# Side-chain replacements in a minibinder for an oomycete protein-disulfide reductase

The target was a protein-disulfide reductase from Oomycota, or possibly one domain of it: MTLLEKLLGSTLVSRRGQVPTDQALENKSVVGLYFTASTCHPCQAFTPILATVYRNMSLAAYKSLAMKDQMDVVLVSMDRDEFAFRDYLLQTPFLAVPFQRRQVAQDLWKRYDVKKIPTLIFVNEHGDEIERDGRRFIENHYMDVPTIWQHLDMRQQREEMP

The starting design was an 83-residue minibinder: MTLEELKKYVDDMLKKAGYSEEQTELVVDDVGDMAKIAGVKSSKQLNRLYELIEEFAKKIPKGDAIYDVNMKILKKIKKVANE

A model of the two together, with the target as the first chain:
């Protein structure tokens, strides 16, 4: 179990149900921590962009670039209503910190010094930041998925080399 | 052709091609999210979706099965626009 997996808690959720964190993040060298809420207007504009990038990395199109199974996204939701949270999660392909795990979400906010939403921070398996301004990075490059992955992969490899 | 009719076409096409339910859902949901990004609010604006899918497809290797899926989606949008 990596340090990042310990920070996220033992269980994550997706639109398909609960999954152990260590299974969900197995072989993930890059994880996007997406701080968001369903009622946030700028989040509503950004989430489809991030989802499109994520899906295109997950589909077979980029298997020759070895990126398919090396990246995932975990929502850290500020939603206060469980039905709003569940509805939001159902509309995305992402993992999430379970709604009931409020302290995990709060601790992540504090650890990464999150000030506003939407915030997307890409981290390695140790929880080290490899791209803190993930929102801007994704918005600027979303039509060029191979470039996004190459950038993130290069950064996570540098963090592991020292 | 409405966005929902396009999504049904894509769903049907992928299932006939043997894609899993999970893979099919990802592609169909992606069409929906690309439409949101492109600002498609009515069937008259599907040209915006066409342009976005075309830009994404340029970066997909031409031998990849997903390239062919995107090309079929683009052809369907274009065919309906010419009718």
């Amino acid at each position: 179990m990596t340090l990042l997996e310990k920070l996220l808690g033992s269980t994550l959720v997706s639109r398909r149900g609960q999954v152990p964190t260590d299974q969900a993040l197995e072989n993930k060298s890059v994880v996007g921590l997406y701080f968001t809420a369903s009622t946030c207007h700028p989040c509503q504009a950004f989430t489809p962009i991030l989802a499109t990038v994520y899906r295109n990395m997950s589909l077979a199109a980029y298997k020759s670039l070895a990126m398919k199974d090396q990246m995932d996204v975990v929502l850290v939701s500020m939603d206060r209503d469980e039905f709003a949270f569940r509805d939001y999660l159902l509309q995305t392909p992402f993992l999430a910190v379970p709604f009931q795990r409020r302290q995990v979400a709060q601790d992540l906010w504090k650890r990464y010094d999150v000030k506003k939403i939407p915030t997307l921070i890409f981290v390695n398996e140790h929880g080290d930041e490899i791209e803190r301004d993930g929102r801007r990075f994704i918005e600027n490059h979303y039509m060029d998925v191979p470039t996004i992955w190459q950038h993130l992969d290069m950064r996570q490899q540098r963090e592991e080399m020292p | 052709m409405t966005l929902e009719e396009l999504k049904k076409y894509v769903d049907d096409m992928l299932k006939k091609a043997g894609y899993s339910e999970e893979q099919t859902e990802l592609v169909v949901d992606d069409v929906g999210d690309m439409a949101k990004i492109a600002g498609v609010k009515s069937s008259k604006q599907l040209n915006r979706l066409y342009e976005l899918i075309e830009e994404f497809a340029k970066k997909i290797p031409k031998g990849d099965a997903i390239y062919d899926v995107n090309m079929k989606i683009l052809k369907k949008i274009k065919k309906v626009a010419n009718e």

The site combined a helical stretch of the target, from Pro48 to Leu59, with neighbouring loops. Target Arg15, Arg16 and Arg55 supplied positive charge, Thr52 and Asn56 offered hydrogen bonds, and Pro48, Ile49, Leu59, Tyr142 and Met143 provided nonpolar surface. The binder approached mainly through its second and third helices.

All structures and changes in binding were computational predictions, untested by experiment. Each variant was built on and compared with the best design so far, called the template. Residues below belong to the binder unless assigned to the target.

1. Replacing Glu55 with Tyr and Asp64 with Thr gave a variant that ranked lower than the starting design. Tyr55 still lay against target Met143 and added a hydrogen bond to its backbone, but Thr64 lost the aspartate's packing and backbone hydrogen bond with target Ala61. That loss, with others at Leu26, Asp30 and Phe56, may have outweighed the gain.

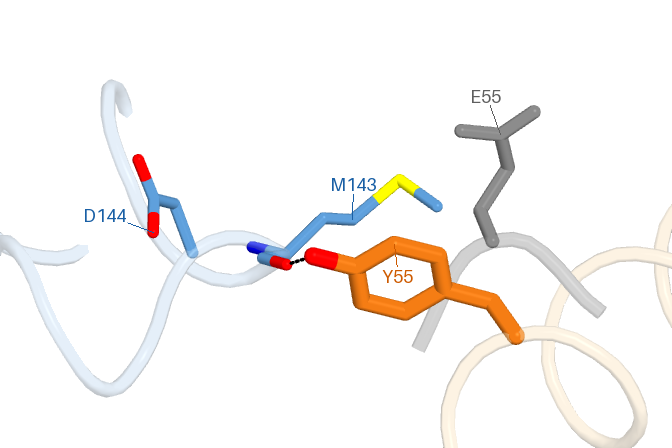
Glu55 to Tyr beside target Met143 and Asp144, with the old side chain gray, the new one orange and target residues blue. These views use one predicted model apiece and draw its polar contacts as dashes; the discussion ignores those that don't recur across predictions.

2. With Asp30 to Leu and Asp33 to Tyr, the modelled interaction became much weaker. Asp30 had hydrogen-bonded to target Thr52 and Asn56, and Asp33 had formed a salt bridge with target Arg55. The variant could not be placed reliably, so the removal of these polar groups was only a plausible cause.

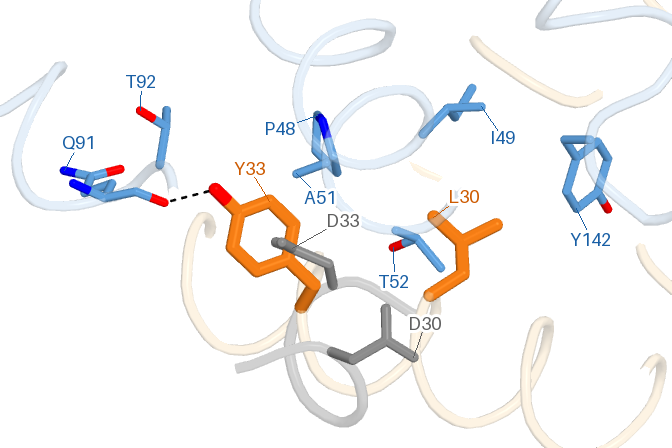
Asp33 to Tyr and Asp30 to Leu, with target Pro48, Ile49, Thr52 and Tyr142.

3. The combination of Glu25 to Phe, Asp33 to Pro and Ile37 to Val ranked far lower. Glu25 had paired with target Arg15 and Arg16, while Ile37 had rested on target Pro48, Ile49 and Tyr142. No dependable complex emerged; lost charge pairing and a proline within helix 2 could both have contributed.

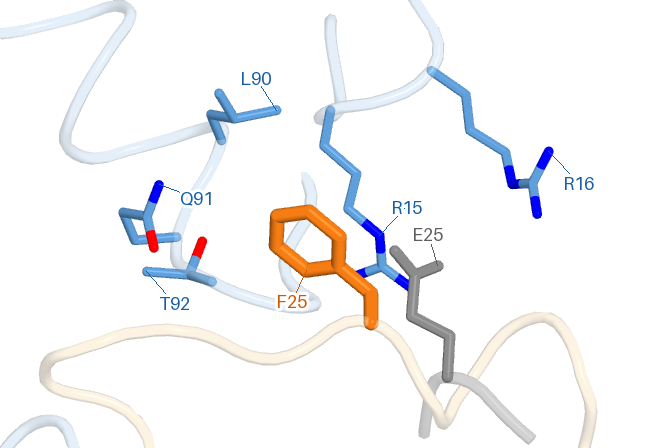
Glu25 to Phe, with target Arg15, Arg16 and Leu90.

4. Glu25 to Ala, Lys36 to Asp and Ile60 to Met greatly weakened the modelled interaction. Ala25 gave up the salt bridges to target Arg15 and Arg16, and Asp36 only grazed target Pro48, where lysine had packed. Position 60 remained marginal to the interface, which suggested that the damage lay mainly in helix 2.

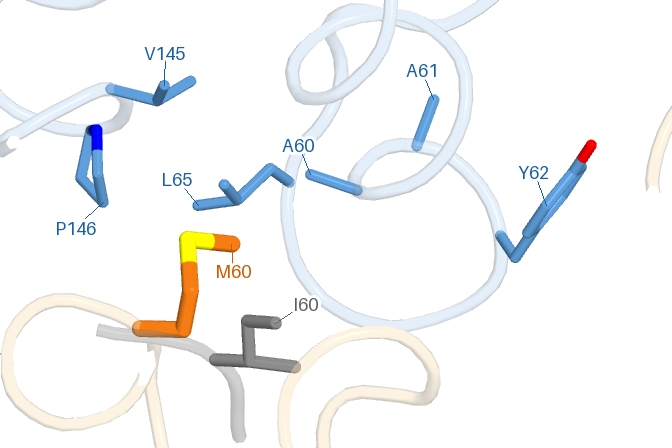
Ile60 to Met, with target Ala61, Tyr62, Leu65 and Pro146.

5. A variant carrying Asp29 to Tyr and Phe56 to Val ranked far below the template. It lacked the carboxylate that had paired with target Arg15 and the ring that had spanned target Thr52, Asn56, Tyr142 and Met143. Valine was perhaps too short for that space, although the new geometry was uncertain.

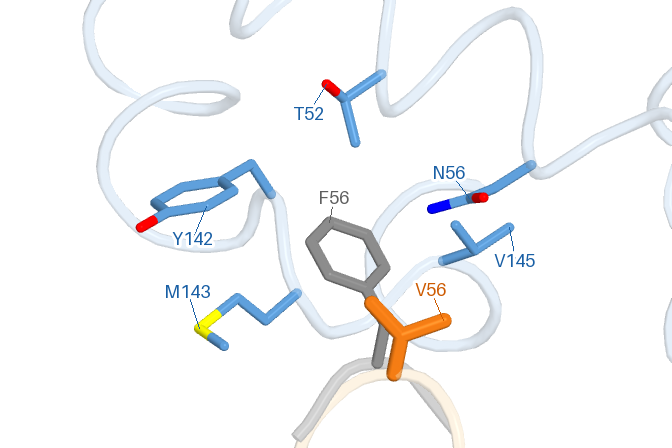
Phe56 to Val, with target Thr52, Asn56, Tyr142 and Met143.

6. Asp29 to Val with Asp33 to Glu also ranked far lower. The aspartates had bridged to target Arg15 and Arg55, respectively. Valine removed a charge, whereas glutamate kept one on a longer side chain, but without a trustworthy arrangement of the complex their effects remained unclear.

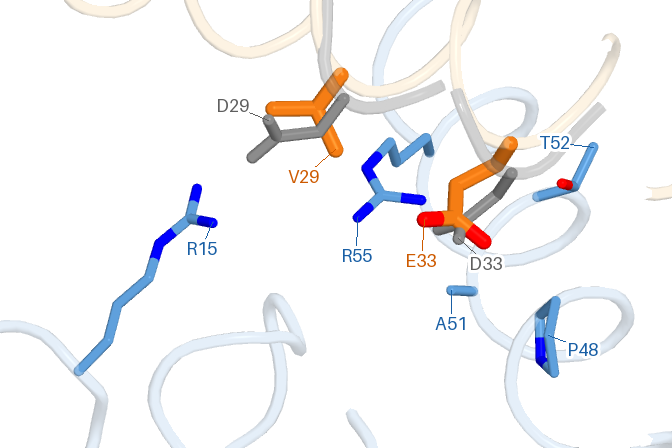
Asp33 to Glu and Asp29 to Val, with target Arg15, Pro48 and Arg55.

7. Tyr19 to Phe and Lys59 to Phe strengthened the modelled interaction, and this variant became the template. Lys59 had formed a salt bridge with target Asp144 and touched target Pro146; Phe59 instead lay against target Met143 and Asp144. Position 19 made no lasting contact in either form. Aromatic packing beside the methionine was therefore a plausible explanation, though neither replacement was tested alone.

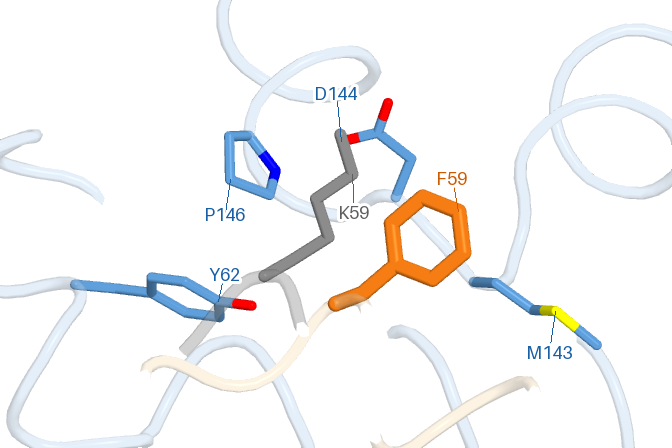
Lys59 to Phe, with target Tyr62, Met143, Asp144 and Pro146.

8. After Leu26 to Trp and Lys36 to Trp, the design ranked far lower than the new template. Position 26 moved from target Arg55 to target Ser58 and Leu59, while Trp36 reached target Ala45 as well as Pro48. The binder shifted, and Glu25 and Asp29 lost their salt bridges to the target's Arg15–Arg16 loop. The bulky rings apparently gained packing at the expense of charge pairing.

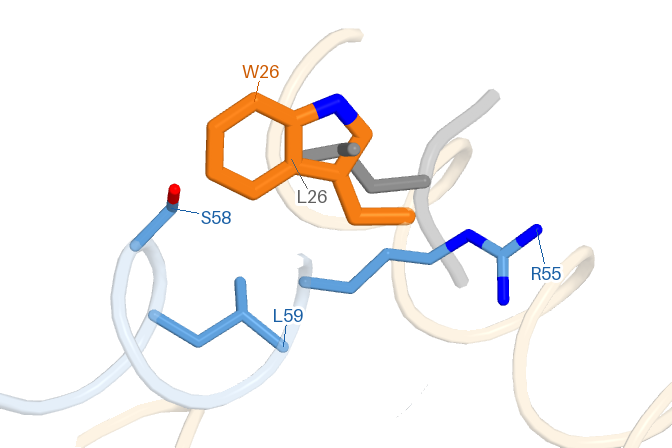
Leu26 to Trp, with target Arg55, Ser58 and Leu59.

9. Glu25 to Arg, Asp30 to Ser and Asp33 to Ser left the modelled interaction far weaker. In this template both aspartates paired with target Arg55, and Glu25 with target Arg15 and Arg16. The variant had no reliable placement, consistent with stripping negative charge from a helix that faced arginines.

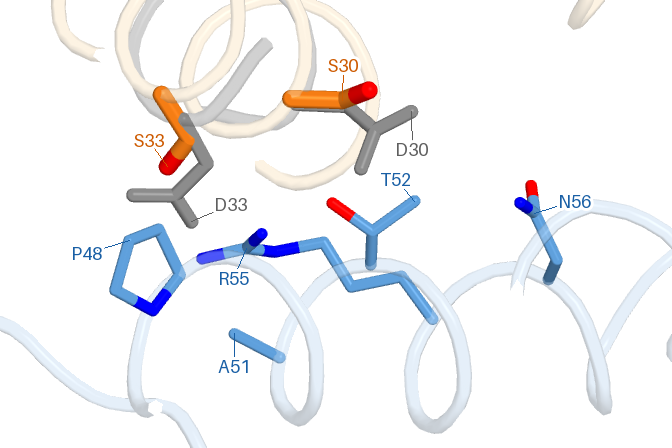
Asp33 to Ser and Asp30 to Ser, overlaid on the template's pose, with target Pro48, Thr52, Arg55 and Asn56.

10. Pairing Ile37 to Phe with Phe59 to Met lowered the rank sharply. A ring may have been too large where isoleucine had fitted against target Pro48, Ile49 and Tyr142, or methionine may have covered target Met143 and Asp144 less well. The predicted complex was too uncertain to decide.

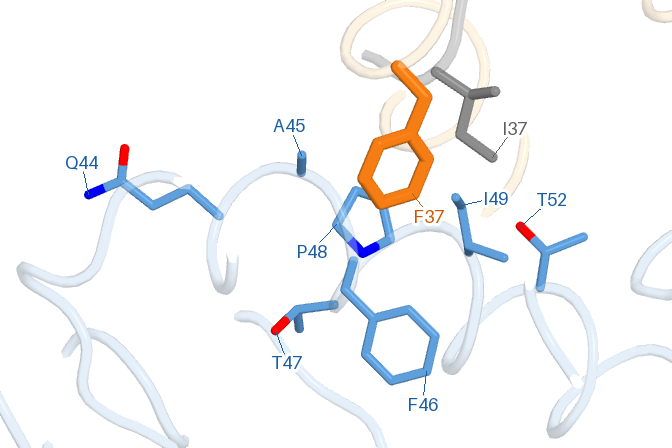
Ile37 to Phe, overlaid on the template's pose, with target Ala45, Pro48, Ile49 and Thr52.

11. Asp30 to Leu and Ile66 to Leu produced a much weaker modelled interaction. Leu30 touched target Thr52, Arg55 and Asn56 but could not keep the salt bridge to the arginine, and Leu66 largely withdrew from target Leu59. A nonpolar side chain among polar partners was probably unfavourable, although the looser packing at position 66 could also have mattered.

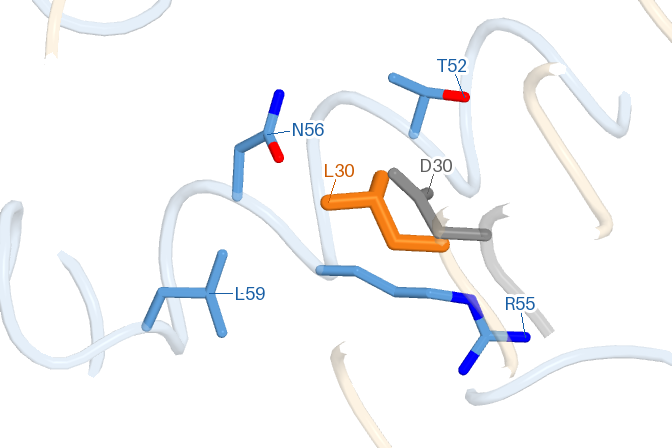
Asp30 to Leu, with target Thr52, Arg55, Asn56 and Leu59.

12. The variant with Asp30 to Asn and Glu55 to Lys ranked higher and was carried forward as the template. Asn30 exchanged the salt bridge with target Arg55 for hydrogen bonds to target Arg55 and Asn56, and also met target Thr52. An amide both donates and accepts hydrogen bonds, which may have suited this polar patch. Lys55 kept the contact with target Met143, and its charge may have helped near target Asp144, though no salt bridge appeared.

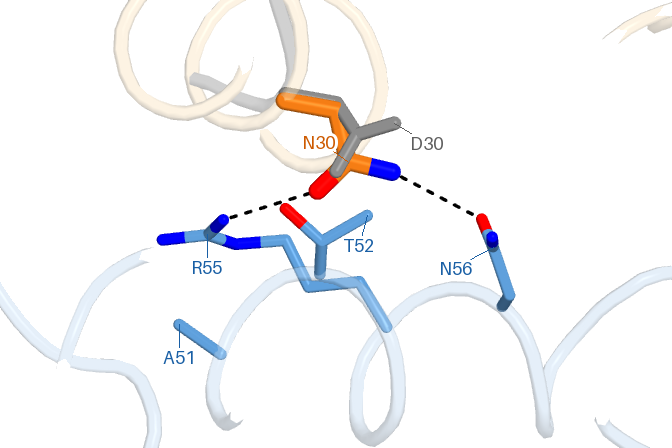
Asp30 to Asn, with target Thr52, Arg55 and Asn56.

13. Together, Ile37 to Val, Phe56 to Leu and Phe59 to Ile ranked far lower. Val37 retained the isoleucine's partners. Leu56, however, left target Thr52, Tyr142 and Met143 for target Leu59, and Ile59 left target Met143 and Asp144, touching only target Tyr62. Uncovering the surface around target Met143 seemed the likeliest cost, alongside the loss of Asn30's hydrogen bond to target Arg55.

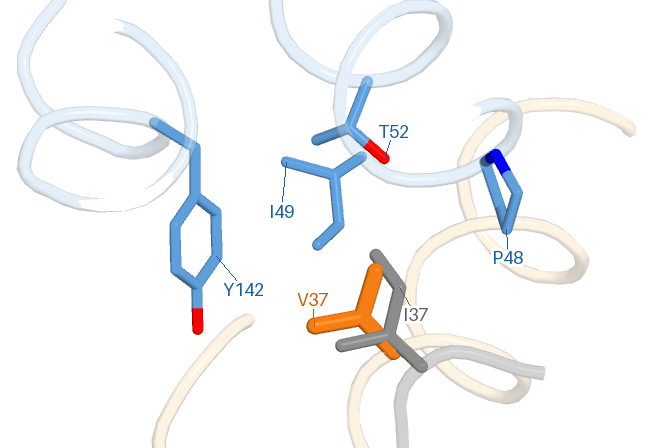
Ile37 to Val, with target Pro48, Ile49, Thr52 and Tyr142.

14. With Asp29 to Glu, Glu51 to Lys and Phe56 to Met, the modelled interaction grew stronger, and all three entered the template. The longer Glu29 formed a salt bridge with target Arg55 while keeping that with target Arg15. Met56 stayed on target Tyr142 and Met143 but no longer reached target Thr52, Val27 gained contact with target Leu59, and position 51 remained outside the interface. The added charge pairing offered a reasonable explanation, but was not isolated.

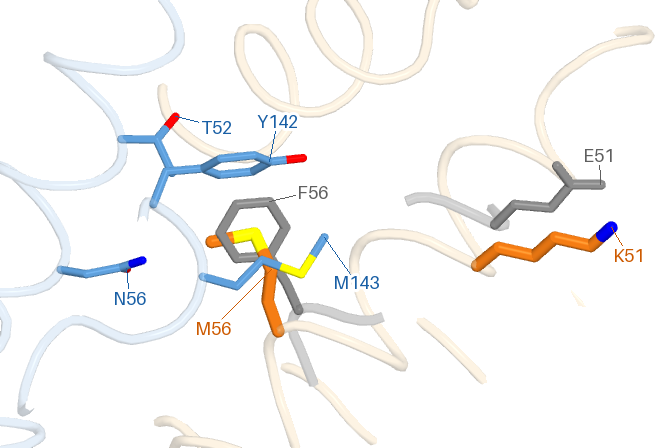
Phe56 to Met and Glu51 to Lys, with target Thr52, Asn56, Tyr142 and Met143.

15. Glu29 to Asp, Asn30 to Gly and Leu52 to Arg ranked below that template. Asp29 lost the salt bridge to target Arg55, and Gly30 lost the amide's hydrogen bonds and may have loosened the helix. Arg52 hydrogen-bonded to target Tyr142, where leucine had packed, and reached target Met143, apparently without compensating.

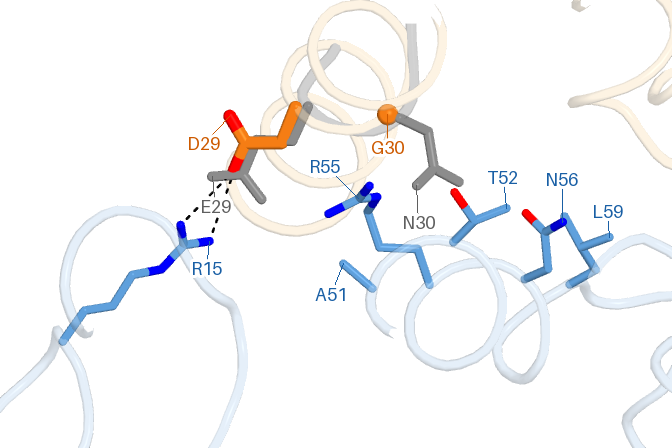
Asn30 to Gly and Glu29 to Asp, with target Arg15, Thr52, Arg55 and Asn56.

16. Asn30 to Asp with Ile60 to Phe weakened the modelled interaction. Asp30 hydrogen-bonded to target Thr52 and Asn56 but no longer to target Arg55. Phe60 settled against target Ala60, where isoleucine had only brushed the loop, while Met56 lost contact with target Tyr142. The result fitted a preference for asparagine at position 30 without establishing it.

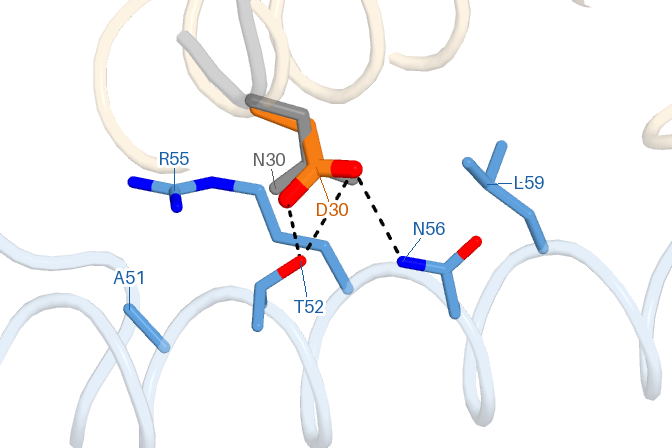
Asn30 to Asp, with target Thr52, Arg55, Asn56 and Leu59.

17. Glu25 to Arg and Glu29 to Arg ranked far lower. Salt bridges gave way to close approaches between like charges: Arg25 faced target Arg15 and Arg16, and Arg29 faced target Arg15 and Arg55. Electrostatic repulsion was the natural inference.

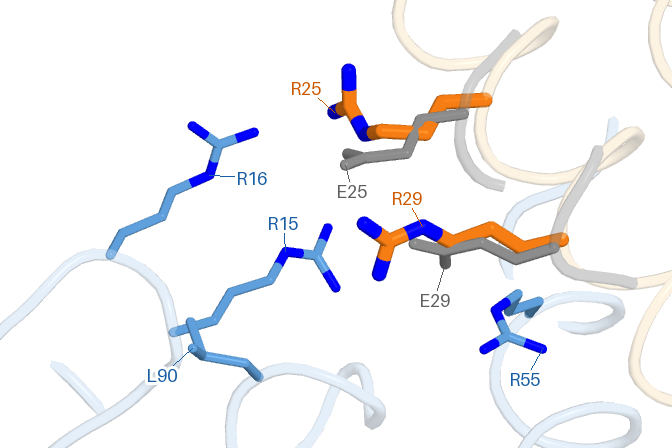
Glu29 to Arg and Glu25 to Arg, with target Arg15, Arg16 and Arg55.

The best design overall was variant 14, which ranked far higher than the start and had a confidently predicted interface. It carried Tyr19 to Phe, Asp29 to Glu, Asp30 to Asn, Glu51 to Lys, Glu55 to Lys, Phe56 to Met and Lys59 to Phe.

Its sequence was: MTLEELKKYVDDMLKKAGFSEEQTELVVENVGDMAKIAGVKSSKQLNRLYKLIEKMAKFIPKGDAIYDVNMKILKKIKKVANE

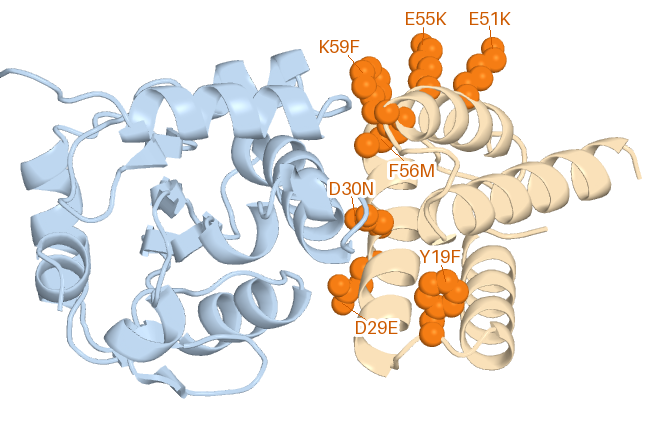
The final complex, with the target pale blue, the binder pale orange and side chains that differ from the start as orange spheres.

Because replacements always came in groups, preferences at single positions remained inferences. The predictions favoured an acidic face on helix 2, with Glu25, Glu29 and Asp33 meeting the target's Arg15, Arg16 and Arg55, and an amide at position 30 hydrogen-bonding to target Arg55 and Asn56. Around these they favoured nonpolar packing: Ile37 on target Pro48, Ile49 and Tyr142; Leu26, Val27 and Ile66 on target Leu59; and Leu52, methionine or phenylalanine at 56, and phenylalanine at 59 over the target's Tyr142–Asp144 loop. Asp64 maintained contact with target Ala61.

The predictions disfavoured variants that removed or reversed the negative charges at 25, 29 and 33, placed leucine or very small residues at 30, introduced proline or bulky rings into helix 2, or put smaller branched side chains at 56 and 59.